Substitutions in a minibinder against an Asp23/Gls24 family protein

The target was an Asp23/Gls24 family envelope stress response protein from Paenibacillaceae, possibly a single domain of it.

Target sequence: MNKGGGRPMHIQNPLGKIDISKRIVSKIILDSVQVTVGTLIASKRNSGRRVSWFGSRPDPVDLQDSPQGLDIHVSVLIRHRLNMPEVCRRLQANIREKVEAFTGLPVGRVNVTIEGVFA

Starting binder: SSNIIRLRLNLDGKEVELAQNADEELSEEELLEKAKKFLEELRAKGVKGVSLEEALKIVRYFYYGPKEAQQ

Computed backbone of the complex, before any changes:
Amino acid sequence: MNKGGGRPMHIQNPLGKIDISKRIVSKIILDSVQVTVGTLIASKRNSGRRVSWFGSRPDPVDLQDSPQGLDIHVSVLIRHRLNMPEVCRRLQANIREKVEAFTGLPVGRVNVTIEGVFA
Amino acid sequence: SSNIIRLRLNLDGKEVELAQNADEELSEEELLEKAKKFLEELRAKGVKGVSLEEALKIVRYFYYGPKEAQQ
């Protein structure tokens, strides 16, 4: 039996653990958007590619704890001509799968906001 | 099934929003009701010149995507 396996490091400091987990979760979410066909994170860097929608978001990823687990909010652009809700549902499933698999944390809601489209 | 999809739009310089539960399936009558509610929201924000037909096209597009995807 390995000594390092299954260590509970993430539990020892709730405030510190929360901060570390949120940075890791945000990177997993950004990767999930990057690999989901037809999505682009709605960051300031990508705002110039938006065609018809308004607004910019200071942080396109927002994470909040809830009784049901980690609630995830992500802002994206969707490639024009794609079926928006179908793409969003795929992204929601990908995010849930990756976050739960990597972190072991329960995920509550995965909400997606479409801030615009891109070509 | 509690996941939300939101769409932010700019119409006549006003920011408006549509939202759906990700698992929602709507009849044509339900789509029409959503379009009527959306139009009322537009009117309340001072957006003018949007007909019910146009509101319905926007709502239908949000729920089902382009024409090819509405099969």

Every structure and binding outcome below was computed, and none was measured.

1. Asn3Asp and Ala22Ser altered two binder loops. Asn3 had rested against the target's Gln92 and Val110, hydrogen-bonding to the Val110 backbone, while Ala22 had packed on target Arg89 and bonded to it through its own backbone. Carrying both substitutions, the binder was predicted to bind better than the starting design and became the incumbent. Both hydrogen bonds survived, Asp3 added a salt bridge to target Arg96, and Ser22 added a hydrogen bond to target Gln92. Either new polar contact could account for the gain.

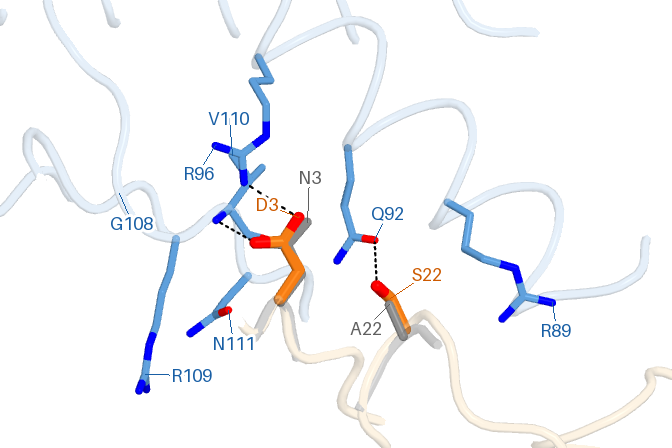
Asn3Asp and Ala22Ser near target Arg89, Gln92, Arg96 and Val110, with old side chains gray, new ones orange and target residues blue. Here and below, any dashes link polar atoms that lie close in one sampled model; some don't hold up in repeat predictions, and the text doesn't count them.

2. Ile4Phe was paired with Ser22His. Ile4, in the binder's first strand, had packed against target Asn111 and made backbone hydrogen bonds to it, Gln92 and Val112; Ser22 had bonded to target Arg89 and Gln92. The predicted binding verdict was strongly unfavorable. Phe4 reproduced the isoleucine's contacts, and binder Arg6 gained a hydrogen bond to target Thr113. His22 still reached Gln92 but only packed against Arg89, without the backbone bond. Either ring may have been too bulky for its site.

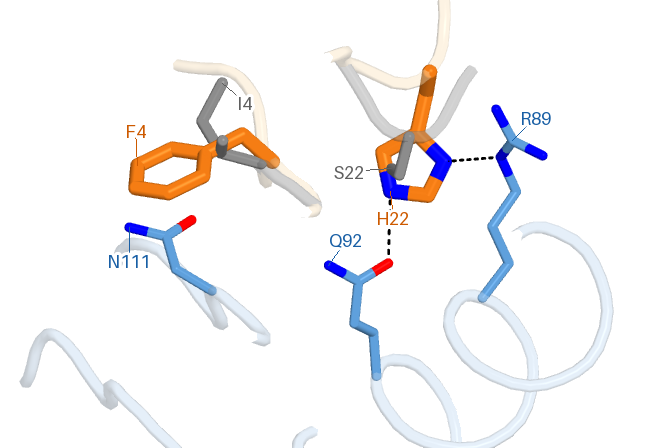
Ile4Phe and Ser22His with target Arg89, Gln92 and Asn111.

3. Tyr63Trp replaced a residue in the binder's second helix that had only grazed target Pro85. The substitution left the modelled complex about as stable as before and was not retained. Tryptophan grazed the same proline, suggesting that a larger ring had little to reach here.

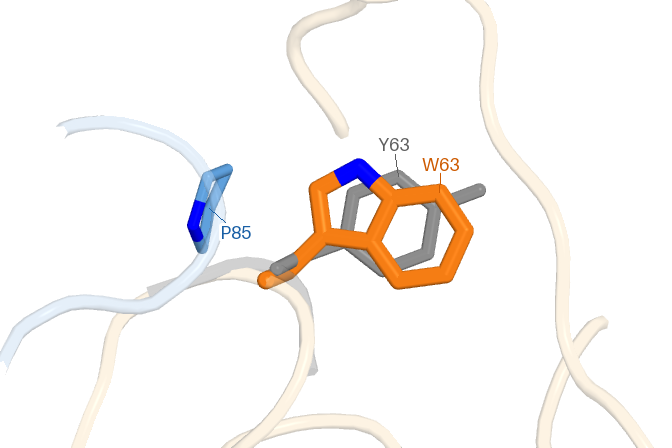
Tyr63Trp beside target Pro85.

4. Arg6Thr was combined with Glu15Arg. Arg6 had paired its backbone with target Val112 and Ile114 and packed on Thr113; Glu15, in the second strand, had brushed target Phe54. With these substitutions, predicted binding was essentially unchanged, and the incumbent stayed. Thr6 kept all those contacts, and Arg15 barely reached target Gly55. Position 6 seemed to work mainly through its backbone, which suits a strand-favoring threonine.

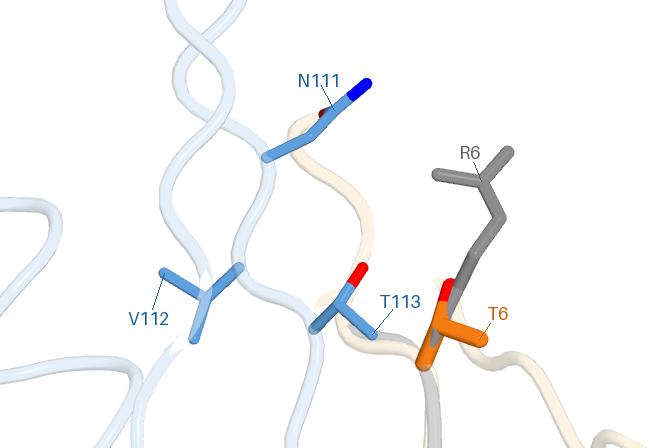
Arg6Thr with target Asn111, Val112 and Thr113.

5. Gln20Trp accompanied Ser22Leu. Gln20, in the second strand, had lightly touched target Pro85 and Arg89, and Ser22 had bonded to target Arg89 and Gln92. For this pair, the computed verdict was markedly unfavorable. The binder could not be placed reliably, so no new contacts could be read. Two larger, hydrophobic side chains may have crowded the target helix.

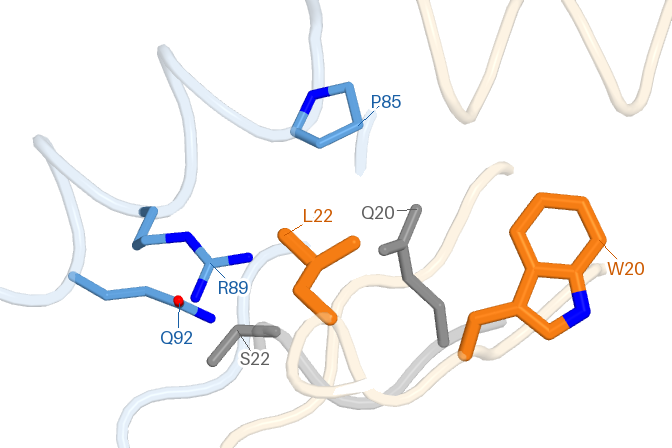
Gln20Trp and Ser22Leu with target Pro85, Arg89 and Gln92.

6. Arg8Lys was made with Glu15Asp. Arg8, in the first strand, had packed on target Phe54 and Thr113, paired its backbone with Ile114 and formed a salt bridge to Glu115, while lying near the like-charged Arg57. Glu15 had skimmed target Phe54. The pair left predicted stability about the same and was not adopted. Lys8 no longer met Phe54 or Arg57 but preserved the rest, and Asp15 made no consistent contact. Either cation apparently served Glu115.

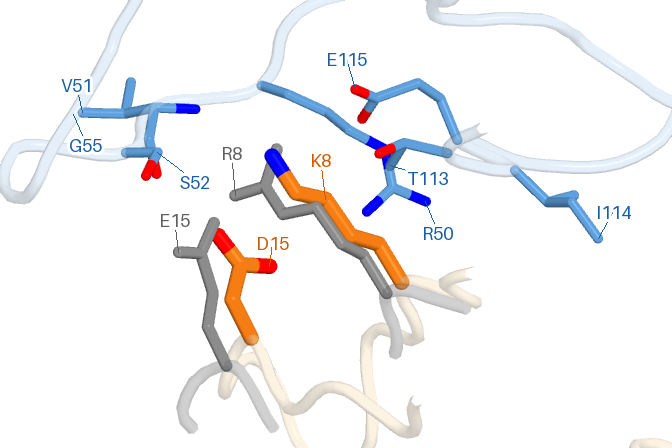
Arg8Lys and Glu15Asp with target Gly55, Thr113, Ile114 and Glu115.

7. Leu9Ser changed a first-strand residue that, in the incumbent, scarcely touched target Phe54. Carrying serine, the binder was severely impaired in predicted binding. Ser9 had no steady target contact, but so small a loss hardly explained the result. Leucine may instead have supported the binder's own hydrophobic core.

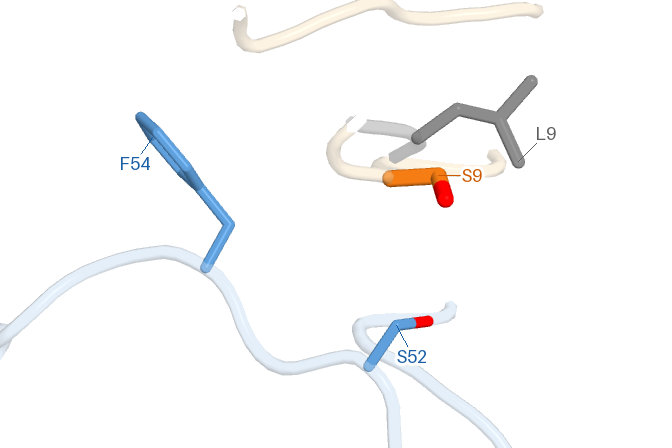
Leu9Ser with target Ser52 and Phe54.

8. Asn10Tyr was joined by Ser22Asp. Asn10, in the first strand, had grazed target Trp53 and Phe54; Ser22 had held its bonds to target Arg89 and Gln92. The modelled verdict on binding was unfavorable. Tyr10 found no lasting partner, and Asp22 lost both bonds, barely meeting Arg89 despite their opposite charges. Binder Asp3 and Ile5 contacted that arginine instead. Losing the serine's bonds was a plausible cause, although the tyrosine may have contributed.

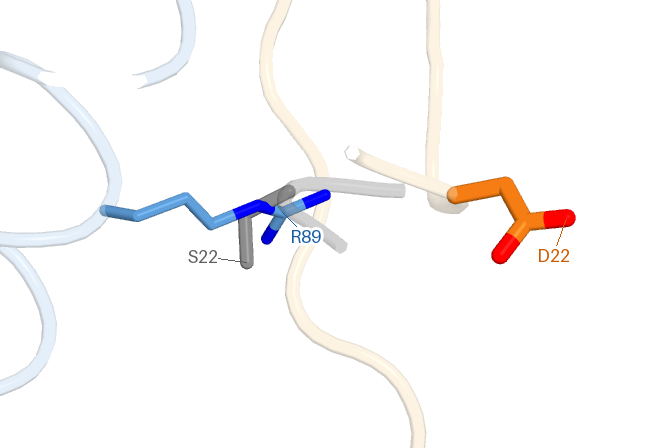
Ser22Asp beside target Arg89, with the old binder laid onto the new pose.

9. Arg8Phe was tested with Ser22Asp. Arg8 had supplied the salt bridge to target Glu115, and Ser22 the hydrogen bonds to target Arg89 and Gln92. Together the substitutions were predicted to destabilize the complex greatly. No dependable binding arrangement emerged. Phenylalanine cannot form a salt bridge, so two separate polar anchors may have been lost at once.

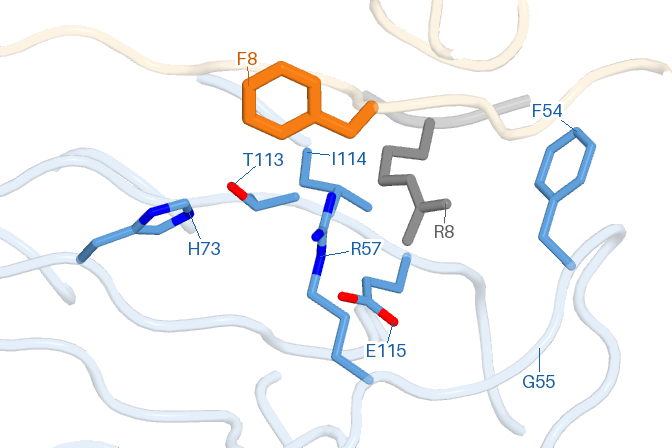
Arg8Phe with target Phe54, Arg57, Thr113, Ile114 and Glu115.

10. Leu7Asp was coupled with Pro66Val. Leu7, in the first strand, had packed against target Met84 and Ile114, while Pro66, in a loop, had brushed target Arg81 and Leu82. The variant was expected to bind far more weakly than the incumbent. Its position on the target was uncertain. Placing a carboxylate against two hydrophobic residues was probably costly, though removing the proline could also have loosened the loop.

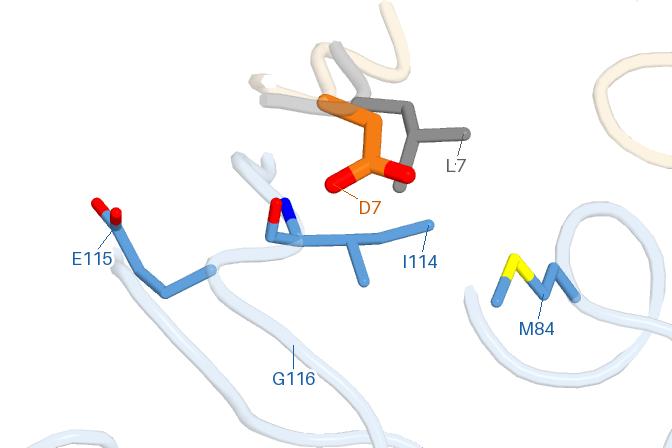
Leu7Asp with target Met84 and Ile114, the variant laid onto the earlier design's pose.

11. Leu9Ile was paired with Phe62Tyr, in the second helix. The old residues had only grazed target Phe54 and Pro85, respectively. The predicted verdict was heavily unfavorable. Ile9 brushed target Trp53 and Tyr62 packed on target Ile114, while binder Tyr64 lost its backbone hydrogen bond to target Asn83 and binder Arg8 left the vicinity of target Arg57. Altered branching at position 9 or the added hydroxyl at 62 may have disturbed the binder's internal packing.

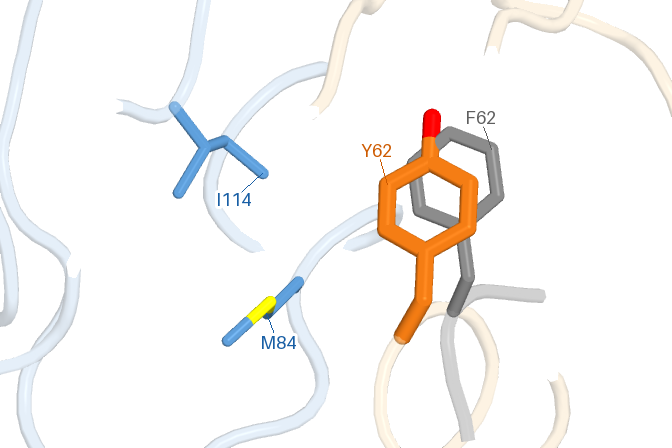
Phe62Tyr with target Met84 and Ile114.

12. Ile5Val and Arg8Tyr both altered the first strand. Ile5 had packed against Pro85 and Cys88 of the target helix, and Arg8 had paired with target Glu115. The computed effect was a large destabilization of the complex. No trustworthy pose remained to inspect. As with phenylalanine, the charge at position 8 was gone, but the shorter valine could also have left a gap against the helix.

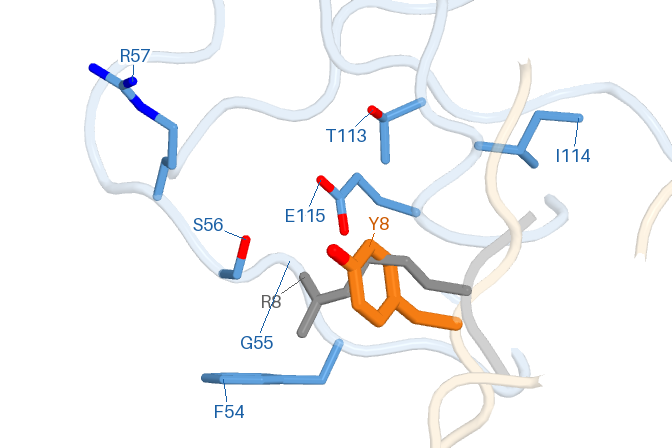
Arg8Tyr with target Phe54, Arg57, Thr113 and Glu115.

13. Asp3Tyr replaced the loop residue that had formed a salt bridge with target Arg96 and both packed on and hydrogen-bonded to target Val110. Carrying tyrosine, the binder was impaired in predicted binding. The ring lay against target Gln92, Arg109 and Val110, but both polar interactions disappeared. Broader packing apparently could not replace a short side chain able to accept the backbone hydrogen bond and pair with the arginine.

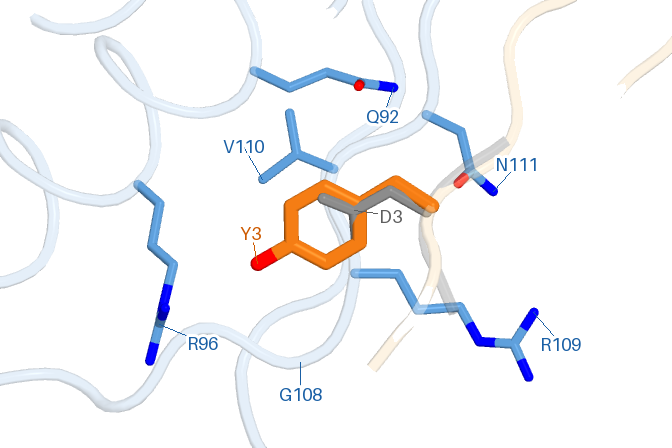
Asp3Tyr with target Gln92, Arg96, Arg109 and Val110.

14. Leu9Val shortened the strand residue that had lightly touched target Phe54. For this substitution, the computed verdict was unfavorable. Val9 made no consistent target contact. The penalty was milder than with serine, fitting a need for hydrophobic bulk within the binder, and the isoleucine variant hinted that leucine's shape mattered too.

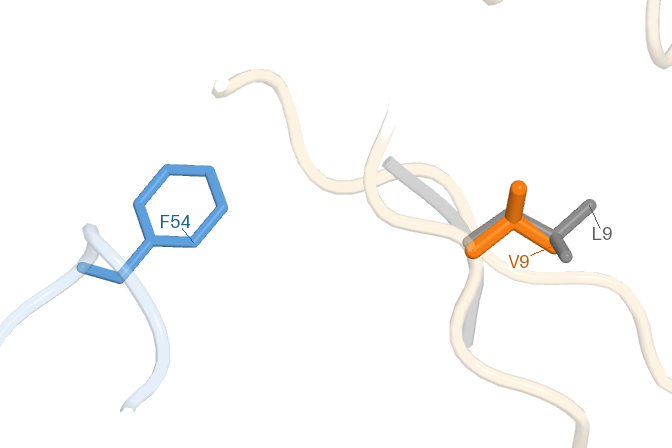
Leu9Val beside target Phe54.

15. Gln20Arg changed the second-strand residue that had skimmed target Pro85 and Arg89. It was predicted to stabilize the complex, and this variant became the incumbent. Arg20 lay near target Arg89, an ordinarily repulsive pairing, while binder Arg8 was no longer close to target Arg57. One like-charge encounter had replaced another, so the contacts did not explain the gain.

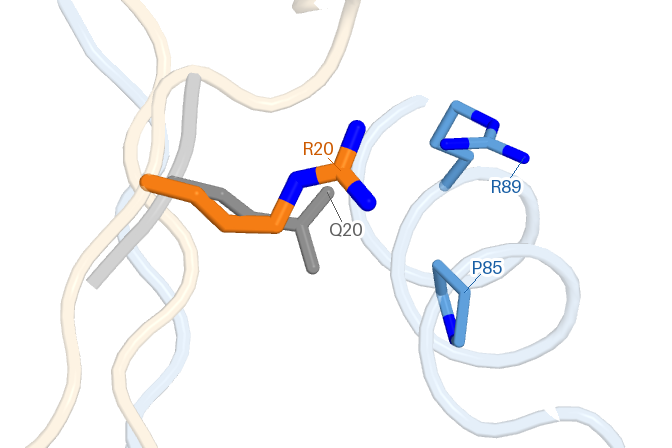
Gln20Arg with target Pro85 and Arg89.

16. Arg20Ile was combined with Ser22Trp. Arg20 had sat near target Arg89, and Ser22 had bonded to that residue and Gln92. With both substitutions, the binder's modelled binding was greatly impaired. Ile20 had no steady partner, and Trp22 packed on target Pro85 and Arg89 without either hydrogen bond. Among other shifts, binder Leu7 lost target Met84 and binder Arg8 again approached target Arg57. The indole may have displaced the binder, although the loss of Arg20 could also have mattered.

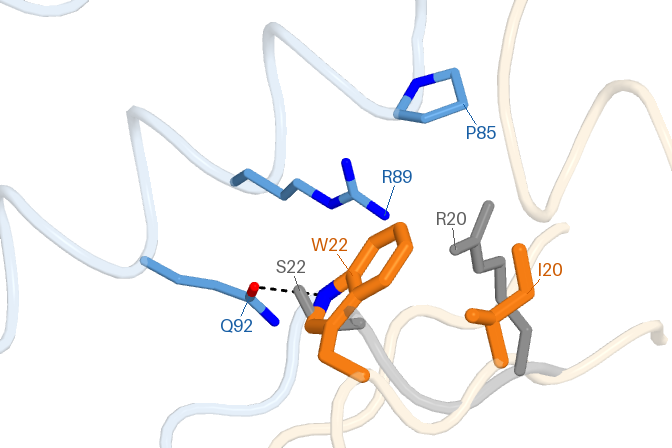
Arg20Ile and Ser22Trp with target Pro85, Arg89 and Gln92.

17. Ser22Leu alone replaced the serine bonded to target Arg89 and Gln92. The predicted verdict was sharply unfavorable. Leu22 kept the backbone bond to Arg89 and packed against it, but lost Gln92. New contacts, from binder Ile5 to target Ile114 and a salt bridge from binder Asp23 to Arg89, did not compensate. Since His22 had retained the Gln92 bond in a variant that also fared poorly, small size probably mattered here alongside hydrogen bonding.

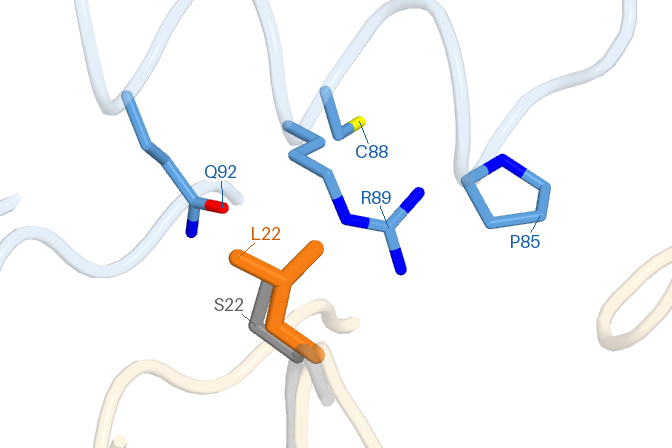
Ser22Leu with target Pro85, Cys88, Arg89 and Gln92.

18. Leu7Tyr was made with Tyr61Asp. Leu7 had packed on target Met84 and Ile114, and Tyr61, in the second helix, had barely reached target Pro85. The pair stabilized the predicted complex and was carried forward. Tyr7 engaged the same two residues, Asp61 still grazed Pro85, and binder Ala69 gained packing on target Leu82. The ring may have covered the hydrophobic patch more fully, or the smaller Asp61 may have let the binder's tail settle; neither was tested alone.

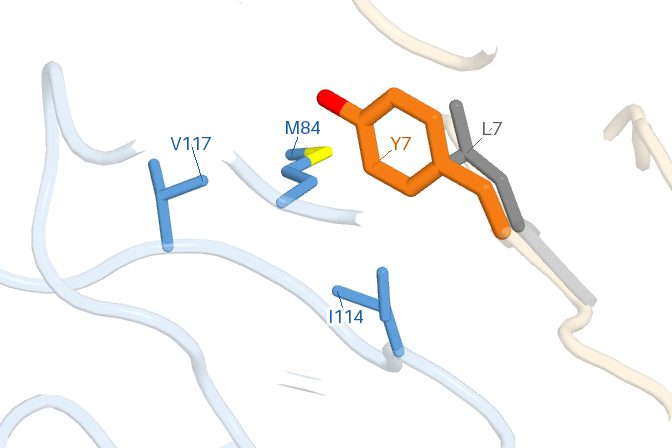
Leu7Tyr with target Met84, Ile114 and Val117.

The best design overall carried Asn3Asp, Leu7Tyr, Gln20Arg, Ala22Ser and Tyr61Asp. It was predicted to bind far better than the starting design, with a confidently modelled interface.

Final binder: SSDIIRYRLNLDGKEVELARNSDEELSEEELLEKAKKFLEELRAKGVKGVSLEEALKIVRDFYYGPKEAQQ

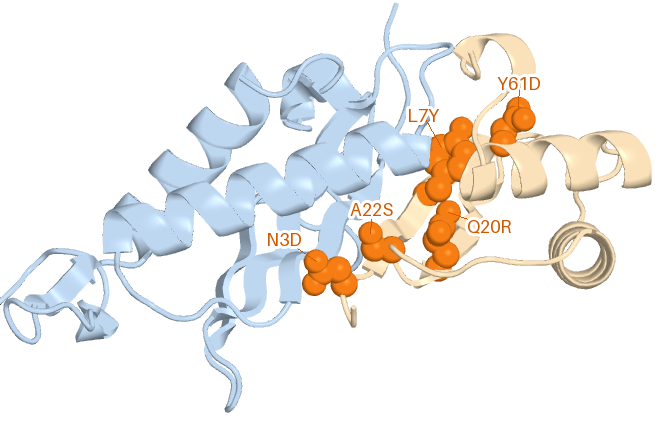
The final complex, with the target pale blue, the binder pale orange and side chains differing from the start as orange spheres.

For this target, the predictions favored a binder strand whose backbone, at positions 4, 6 and 8, paired with target Val112 and Ile114. Along it, they favored aspartate at 3 for target Arg96 and Val110, isoleucine at 5 against target Cys88, leucine or tyrosine at 7 over target Met84 and Ile114, and arginine or lysine at 8 for target Glu115. Against the target helix, they favored a small serine at 22 bonded to Arg89 and Gln92 and, for unclear reasons, arginine at 20. Binder Tyr64, Pro66 and Ala69 completed the interface at target Arg81 to Asn83, while positions 6, 15 and 63 tolerated the changes tried.

The predictions disfavored tyrosine at 3, residues larger than serine at 22, and replacing Leu9 despite its slight target contact. On the evidence of paired substitutions only, they also argued against aspartate at 7 and aromatic residues at 8.